Designing a minibinder against a putative pre-16S rRNA nuclease

The binder covered a stretch of beta strands and neighboring helices on its target, a putative pre-16S rRNA nuclease from Pseudomonadota. That surface mixed aromatic side chains with threonines and scattered charges.

Target sequence: MPDNDQATPRTLLAFDFGLRRVGVAVGFPQTGTATPLQTIAWQSYDELWSRIAPLIQEWRPQRLLVGMPNLHSGEKHDLEKPIRRFAAQLEKRFDIATEFVDESYSSRDAEARLREIRRSGRKKKIDKTEIDRLAAALLIEQWMESRPPVSG

The starting design, a helical minibinder of 74 residues: MDEIKKKYAKLSPEGKKEYLENVKQNAKDMEHHYRQNVHKGSFSEYAKEEMKEDIKKARKLLKYLKEQEAKAAQ

Modelled complex:
Amino acid sequence: MPDNDQATPRTLLAFDFGLRRVGVAVGFPQTGTATPLQTIAWQSYDELWSRIAPLIQEWRPQRLLVGMPNLHSGEKHDLEKPIRRFAAQLEKRFDIATEFVDESYSSRDAEARLREIRRSGRKKKIDKTEIDRLAAALLIEQWMESRPPVSG
Amino acid sequence: MDEIKKKYAKLSPEGKKEYLENVKQNAKDMEHHYRQNVHKGSFSEYAKEEMKEDIKKARKLLKYLKEQEAKAAQ
Repeated sequence: MPDNDQATPRTLLAFDFGLRRVGVAVGFPQTGTATPLQTIAWQSYDELWSRIAPLIQEWRPQRLLVGMPNLHSGEKHDLEKPIRRFAAQLEKRFDIATEFVDESYSSRDAEARLREIRRSGRKKKIDKTEIDRLAAALLIEQWMESRPPVSG
Repeated sequence: MDEIKKKYAKLSPEGKKEYLENVKQNAKDMEHHYRQNVHKGSFSEYAKEEMKEDIKKARKLLKYLKEQEAKAAQ
């Protein structure tokens, strides 16, 4: 019996992958919310996986999202191969379905959103690690906005 | 919020129960994380504020769903 509710994950983790840092956010499609979590600074892939594993254990996500620049346009990007490798290893290591999300919410958009919040007087300082994890949260927001009904 | 309410209204009775439980669990998970980490420096001020807002949204939605469940039980 097909049921669109069974295809909608309760909890997501999203990754804004970079060669030096990975921004991480958690999402809850049922409530339509996304929350920045942390930025992982890393130098080796073994270190990266050891830092991601506790997040998987804490949140038990049913779907993983990875930002991919130029996903729909098909234009080449220097990070395409590293991003594809990262996503493949995520899925292999944690056995959780992993998807790409077009980076319509770029780091520029994350900076603009944080500047708006600073202008409102809520924060005095914003650093680049906050931008990284906000960028990951924006991937989740885009995923929720562009989500088609589950085929089945 | 209005899109969520529209989607909820179209769910089967079983789907509605599952949706309510999922929202409850989402709120519990966020609240637990917040409490466990609120005093840690690694939980940034921006992340704290965003999670507080998301918890508030989840709680507001949960209140709405419980009211709808109570009305259906009348």

All structures and outcomes here were computed, and none came from an assay. Each variant was built on the baseline, the best design up to that point, and compared with it.

For E3R+E50A, the predicted call was better, and the pair entered the baseline. Position 3, in the first helix, had no stable target contact either way. In the third helix, E50 had rested against target P36, whereas alanine only grazed target T35 and P36. Removing a charge beside proline may have helped, but neither substitution was tested alone.

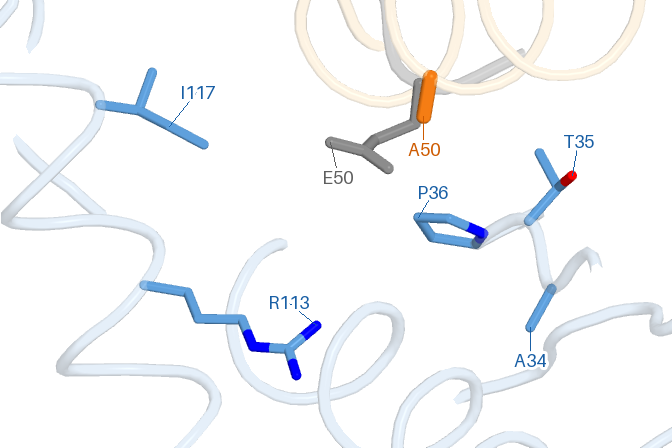
E50A near target T35 and P36, with the old side chain gray, the new one orange and target residues blue. Each close-up shows one of several predicted models, with close polar atoms joined by dashes; only those that persist from model to model count as bonds in the text.

Should N37F be adopted, the prediction ran, the target would be held far more weakly. N37, in the second helix, had brushed target E58. With a bulky, nonpolar ring there, the binder could not be placed reliably.

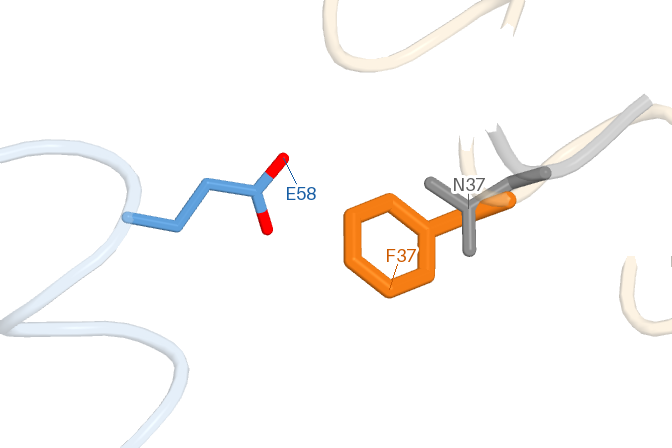
N37F beside target E58, with the variant laid onto the earlier pose.

Once S12R was introduced, the modelled interaction persisted essentially unaltered. Neither side chain at this loop position engaged the target consistently, and serine stayed.

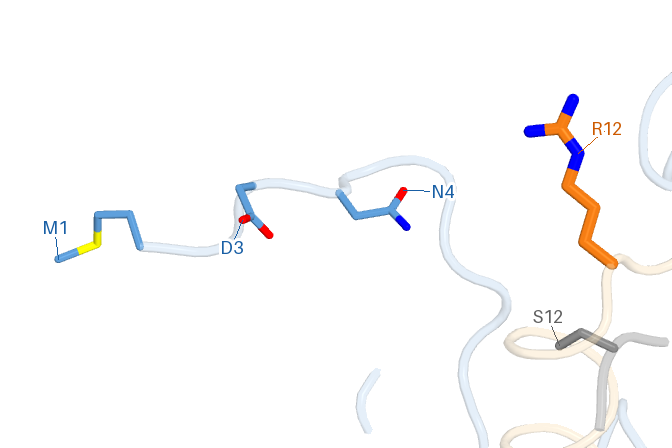
S12R with target M1, D3 and N4.

N37K drew a computed call of far worse. Lysine might seem a natural partner for target E58, yet asparagine's light contact gave way to no dependable binding arrangement. Since phenylalanine also failed, the site may have lacked room for larger side chains.

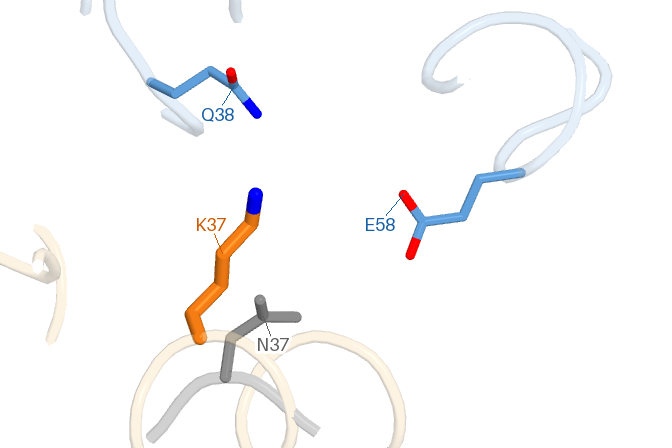
N37K near target Q38 and E58.

With H33K adopted, the target was expected to be held far more weakly. From the second helix, H33 had lain against target L37, E58 and W59 and hydrogen-bonded to that glutamate. The lysine variant had no convincing placement, suggesting that a flexible, charged chain could not replace the flat, polar ring.

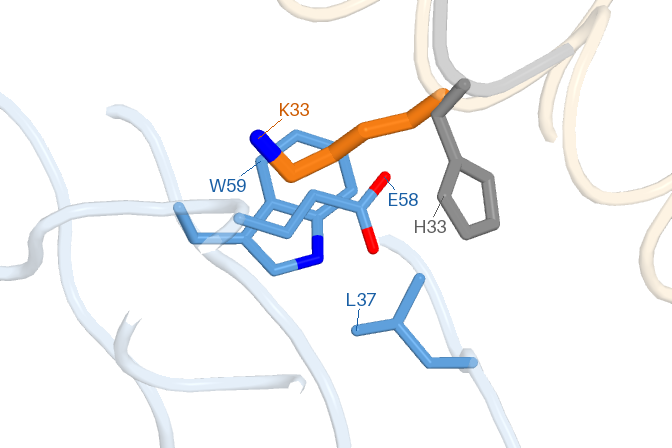
H33K laid onto the earlier pose, among target L37, E58 and W59.

Once G15L+E18N+M30N+Y46R went in, the predicted interaction weakened, and the binder sat differently. L15 met target V150, while N18 lost the glutamate's hydrogen bond to target Q6. Position 30 traded nonpolar contact with target F28 for hydrogen bonds to target R10 and Q30. Position 46 left target P36, I117 and L134 and formed a salt bridge with target E58. The new polar contacts may not have repaid the lost hydrophobic ones, though no single substitution could be blamed.

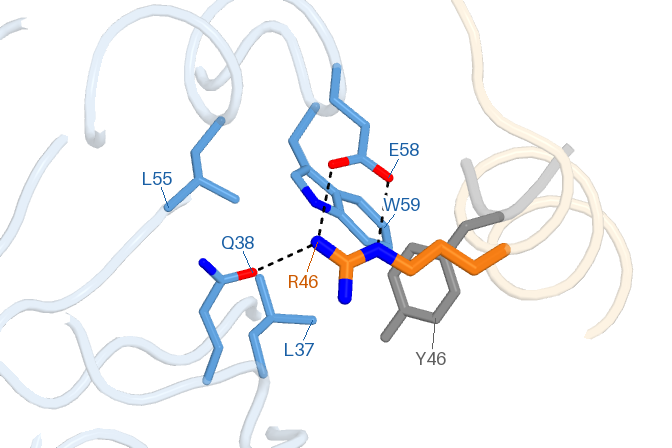
Y46R near target Q38, E58 and W59, with the old binder laid onto the new pose.

For E49L, the computed call was no real difference. Glutamate and leucine alike only skimmed target R122 from the third helix, so the charge apparently contributed little. E49 remained.

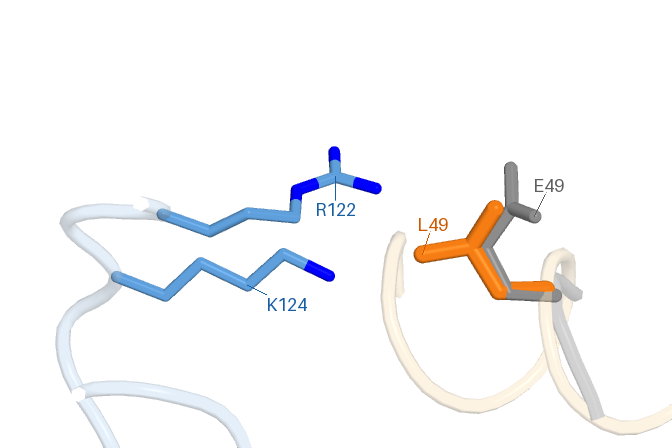
E49L beside target R122 and K124.

With Y46F in place, the target was predicted to be held far more tightly, and this became the baseline. The third-helix ring kept target P36 and L134 while exchanging target I117 for L114 and E130. Elsewhere, binder V23 reached target Q30, and binder N26 hydrogen-bonded to target T31. Only a hydroxyl had been removed, which suggested that it was costly to bury in this largely hydrophobic patch.

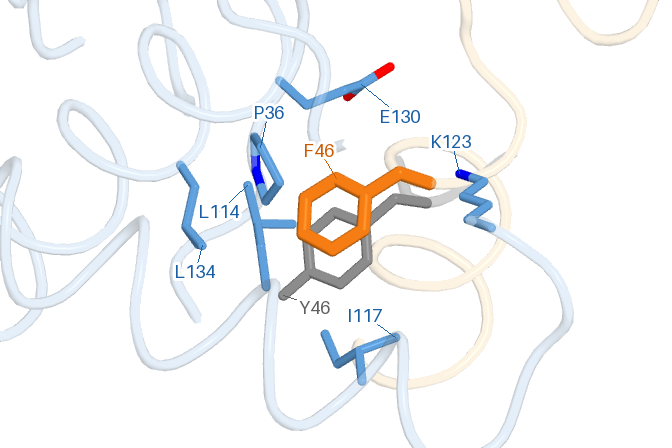
Y46F among target P36, L114, I117, E130 and L134.

Once Q25E+N26V was introduced into the second helix, the modelled interaction weakened sharply. Position 25 stayed at the fringe of target R10. V26 lay against target F28, Q30 and T31 but lacked asparagine's hydrogen bonds to target R10 and T31. The binder shifted, and its S44 lost a hydrogen bond to target E130. Lost polarity at position 26 was a plausible cause, though the added charge could not be excluded.

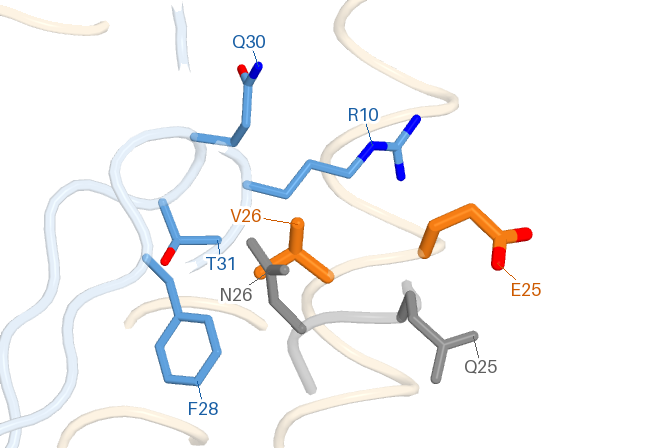
Q25E+N26V near target R10, F28, Q30 and T31.

K7D+Y19F+S44D+D54N earned a predicted call of better, and all four were carried forward. D7 gained contact with V150 in the target's tail, while F19 gave up tyrosine's hold on target Q30. In a binder loop, D44 replaced hydrogen bonds to target E130 and R133 with a salt bridge to that arginine. In the third helix, N54 kept aspartate's contacts with target T33 and T35 and added a hydrogen bond to the backbone of target A34, plausibly because an amide can donate where a carboxylate cannot. Binder R3 and L11 also engaged the tail, and the credit could not be divided.

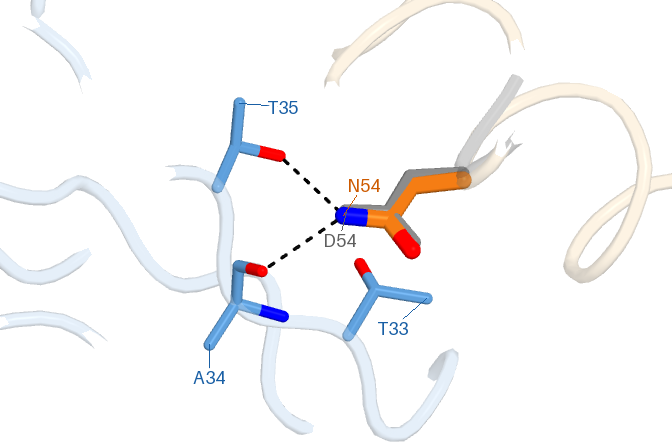
D54N against target T33, A34 and T35.

Were V23H+N54I adopted, the computed hold on the target would be far weaker. H23 turned valine's glancing contact into a hydrogen bond with target T31. I54 rested on target F28, T33 and T35, but could not keep the hydrogen bonds to target A34 and T35. Leaving those polar groups unpaired may have outweighed the new contacts.

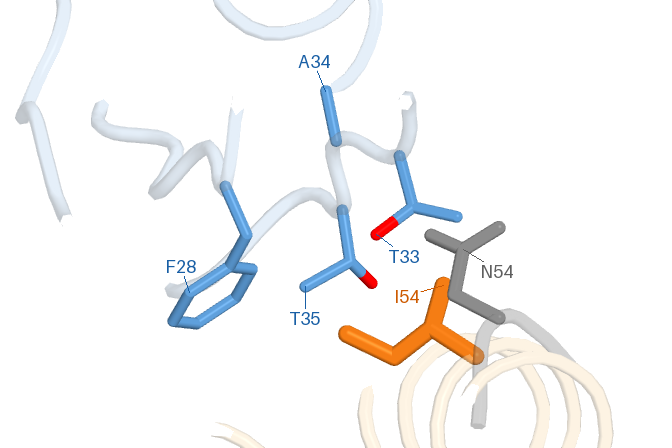
N54I with target F28, T33, A34 and T35.

After R3K, the predicted interaction persisted much as before. Arginine had hydrogen-bonded to the backbone of target E145, R147 and P148. Lysine kept the bond to target R147 and leaned on target E145, which apparently sufficed. R3 stayed.

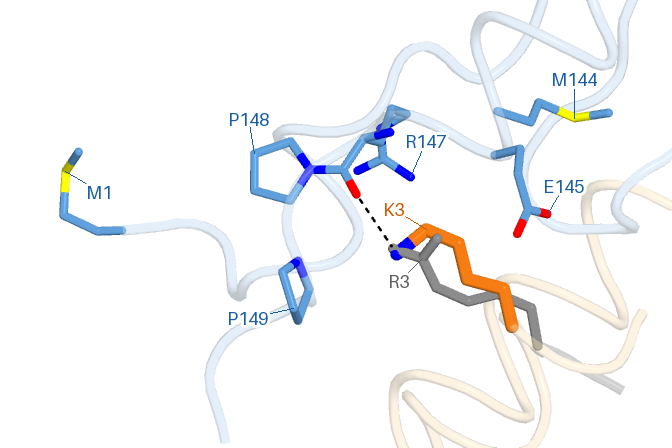
R3K near target E145, R147 and P148.

For R3K+N54V, the modelled call was far worse. K3 now only brushed the target's tail. V54 touched target T33 and T35 without asparagine's hydrogen bonds, and binder N26 lost its bonds to the target backbone too. Because R3K alone had been neutral, valine was the likely cause, echoing the variant with similarly branched, nonpolar isoleucine.

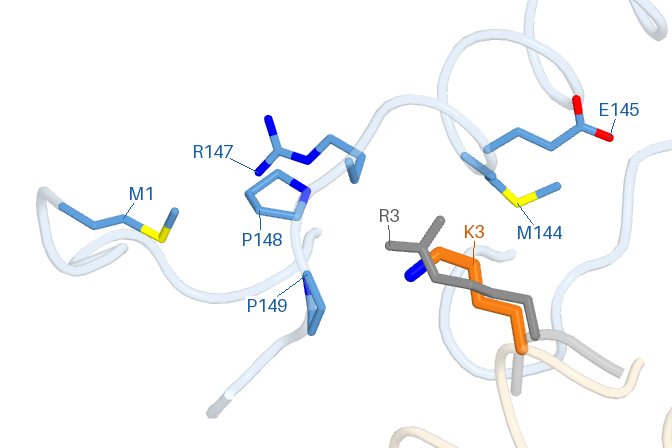
R3K with target M144, E145, R147, P148 and P149.

With N26T, the target was expected to be held about equally tightly. Threonine preserved contact with target F28, Q30 and T31 while dropping the hydrogen bonds to the target backbone. Those bonds therefore seemed dispensable in this baseline, a caution against blaming the earlier N26V result on hydrogen bonds alone. N26 was retained.

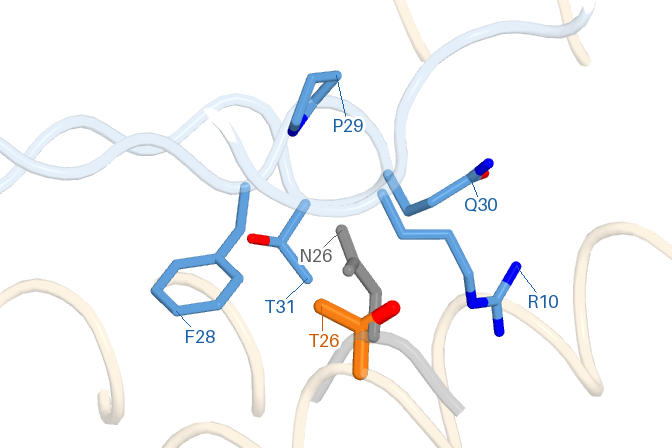
N26T among target R10, F28, Q30 and T31.

Once I4L+N54R was introduced, the computed interaction was much the same, and the baseline stood. L4 settled against target T31, which isoleucine had only grazed. R54 lost the hydrogen bond to target T35 but kept the one to the backbone of target A34, hinting that the latter mattered more.

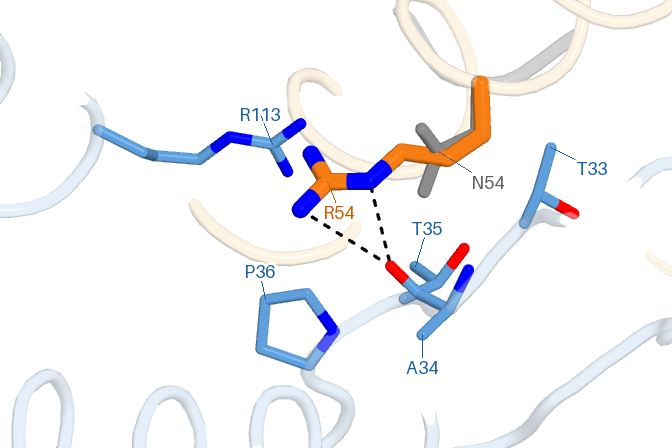
N54R beside target T33, A34 and T35.

K10Y+V23T+N26T+D44W received a predicted call of far worse. Position 10 remained marginal at target G152, T23 gained a hydrogen bond to target Q30, and T26 again shed its bonds to the target backbone. W44 abandoned the salt bridge with target R133 for contact with target L37, while binder M30 and H33 lost contacts along the strands. As N26T alone had been tolerated, the broken salt bridge was a reasonable but unproven suspect.

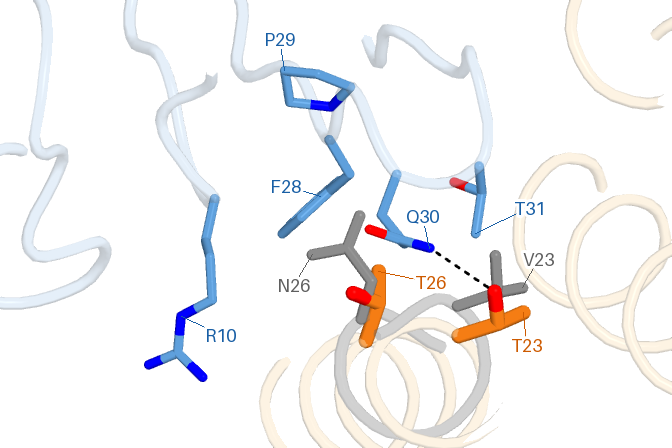
V23T+N26T near target F28, Q30 and T31.

Should D7E+F43Y+F46Y+N54Q be adopted, the prediction was for a weaker hold. E7 let go of target V150, while Y43, in a loop, added hydrogen bonds to target E58 and W59 as binder K40 lost its salt bridge to that glutamate. Y46 kept most of phenylalanine's neighbors, and Q54 kept the hydrogen bond to target A34 but not to T35. Restoring the hydroxyl at position 46 probably hurt, given the earlier gain from removing it.

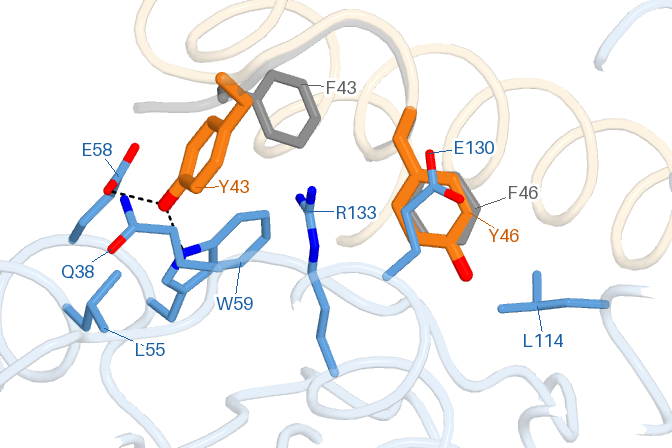
F43Y+F46Y with target E58, W59, L114, E130 and R133.

Once N22L+N26Q was introduced, the modelled interaction persisted with little change, and the pair was not kept. L22 touched target Q30 as asparagine had. Q26 retained the bonds to the target backbone and added others to target Q30 and T31. These gains may have been offset as binder M30 and H33 slipped from target T33 and F28, respectively.

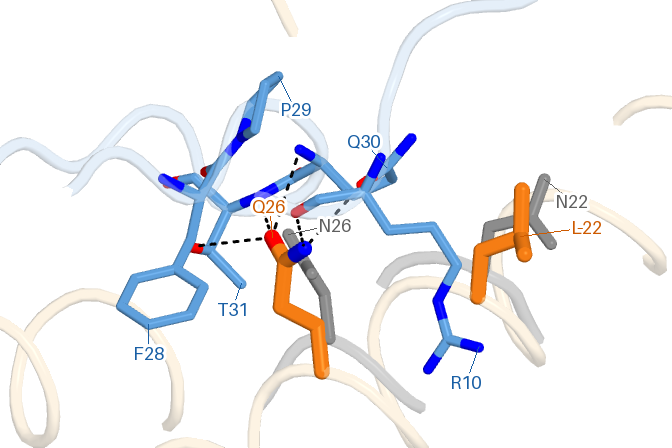
N22L+N26Q near target R10, F28, Q30 and T31.

The best design overall carried E3R+K7D+Y19F+S44D+Y46F+E50A+D54N. It was predicted to bind far better than the start, with a confidently modelled interface.

Its sequence: MDRIKKDYAKLSPEGKKEFLENVKQNAKDMEHHYRQNVHKGSFDEFAKEAMKENIKKARKLLKYLKEQEAKAAQ

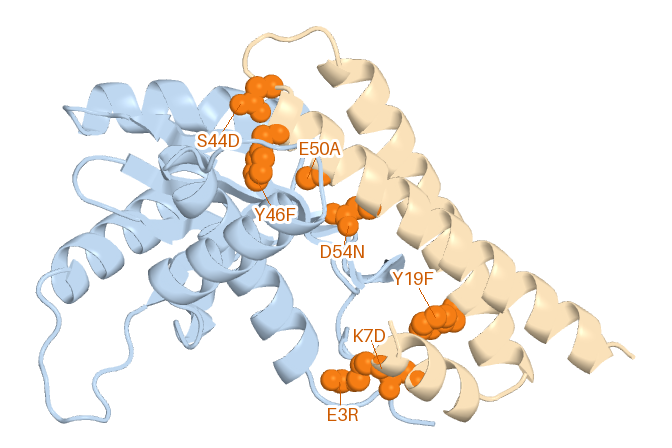
The whole final complex, with the target pale blue, the binder pale orange and side chains that differ from the start as orange spheres.

The predictions favored phenylalanine over tyrosine at binder position 46, against target P36 and L114. At position 54 they favored a hydrogen-bond donor such as asparagine, able to reach the backbone of target A34, over branched nonpolar residues. They also favored keeping H33 against target W59 and N37 beside target E58, avoiding lysine at either position and phenylalanine at 37. Support for M30 on target F28, D44 opposite target R133 and a small residue at 50 was less direct, coming from combined substitutions. Binder positions 12 and 49 tolerated the changes tried, position 3 accepted arginine or lysine, and position 26 accommodated several neutral polar side chains.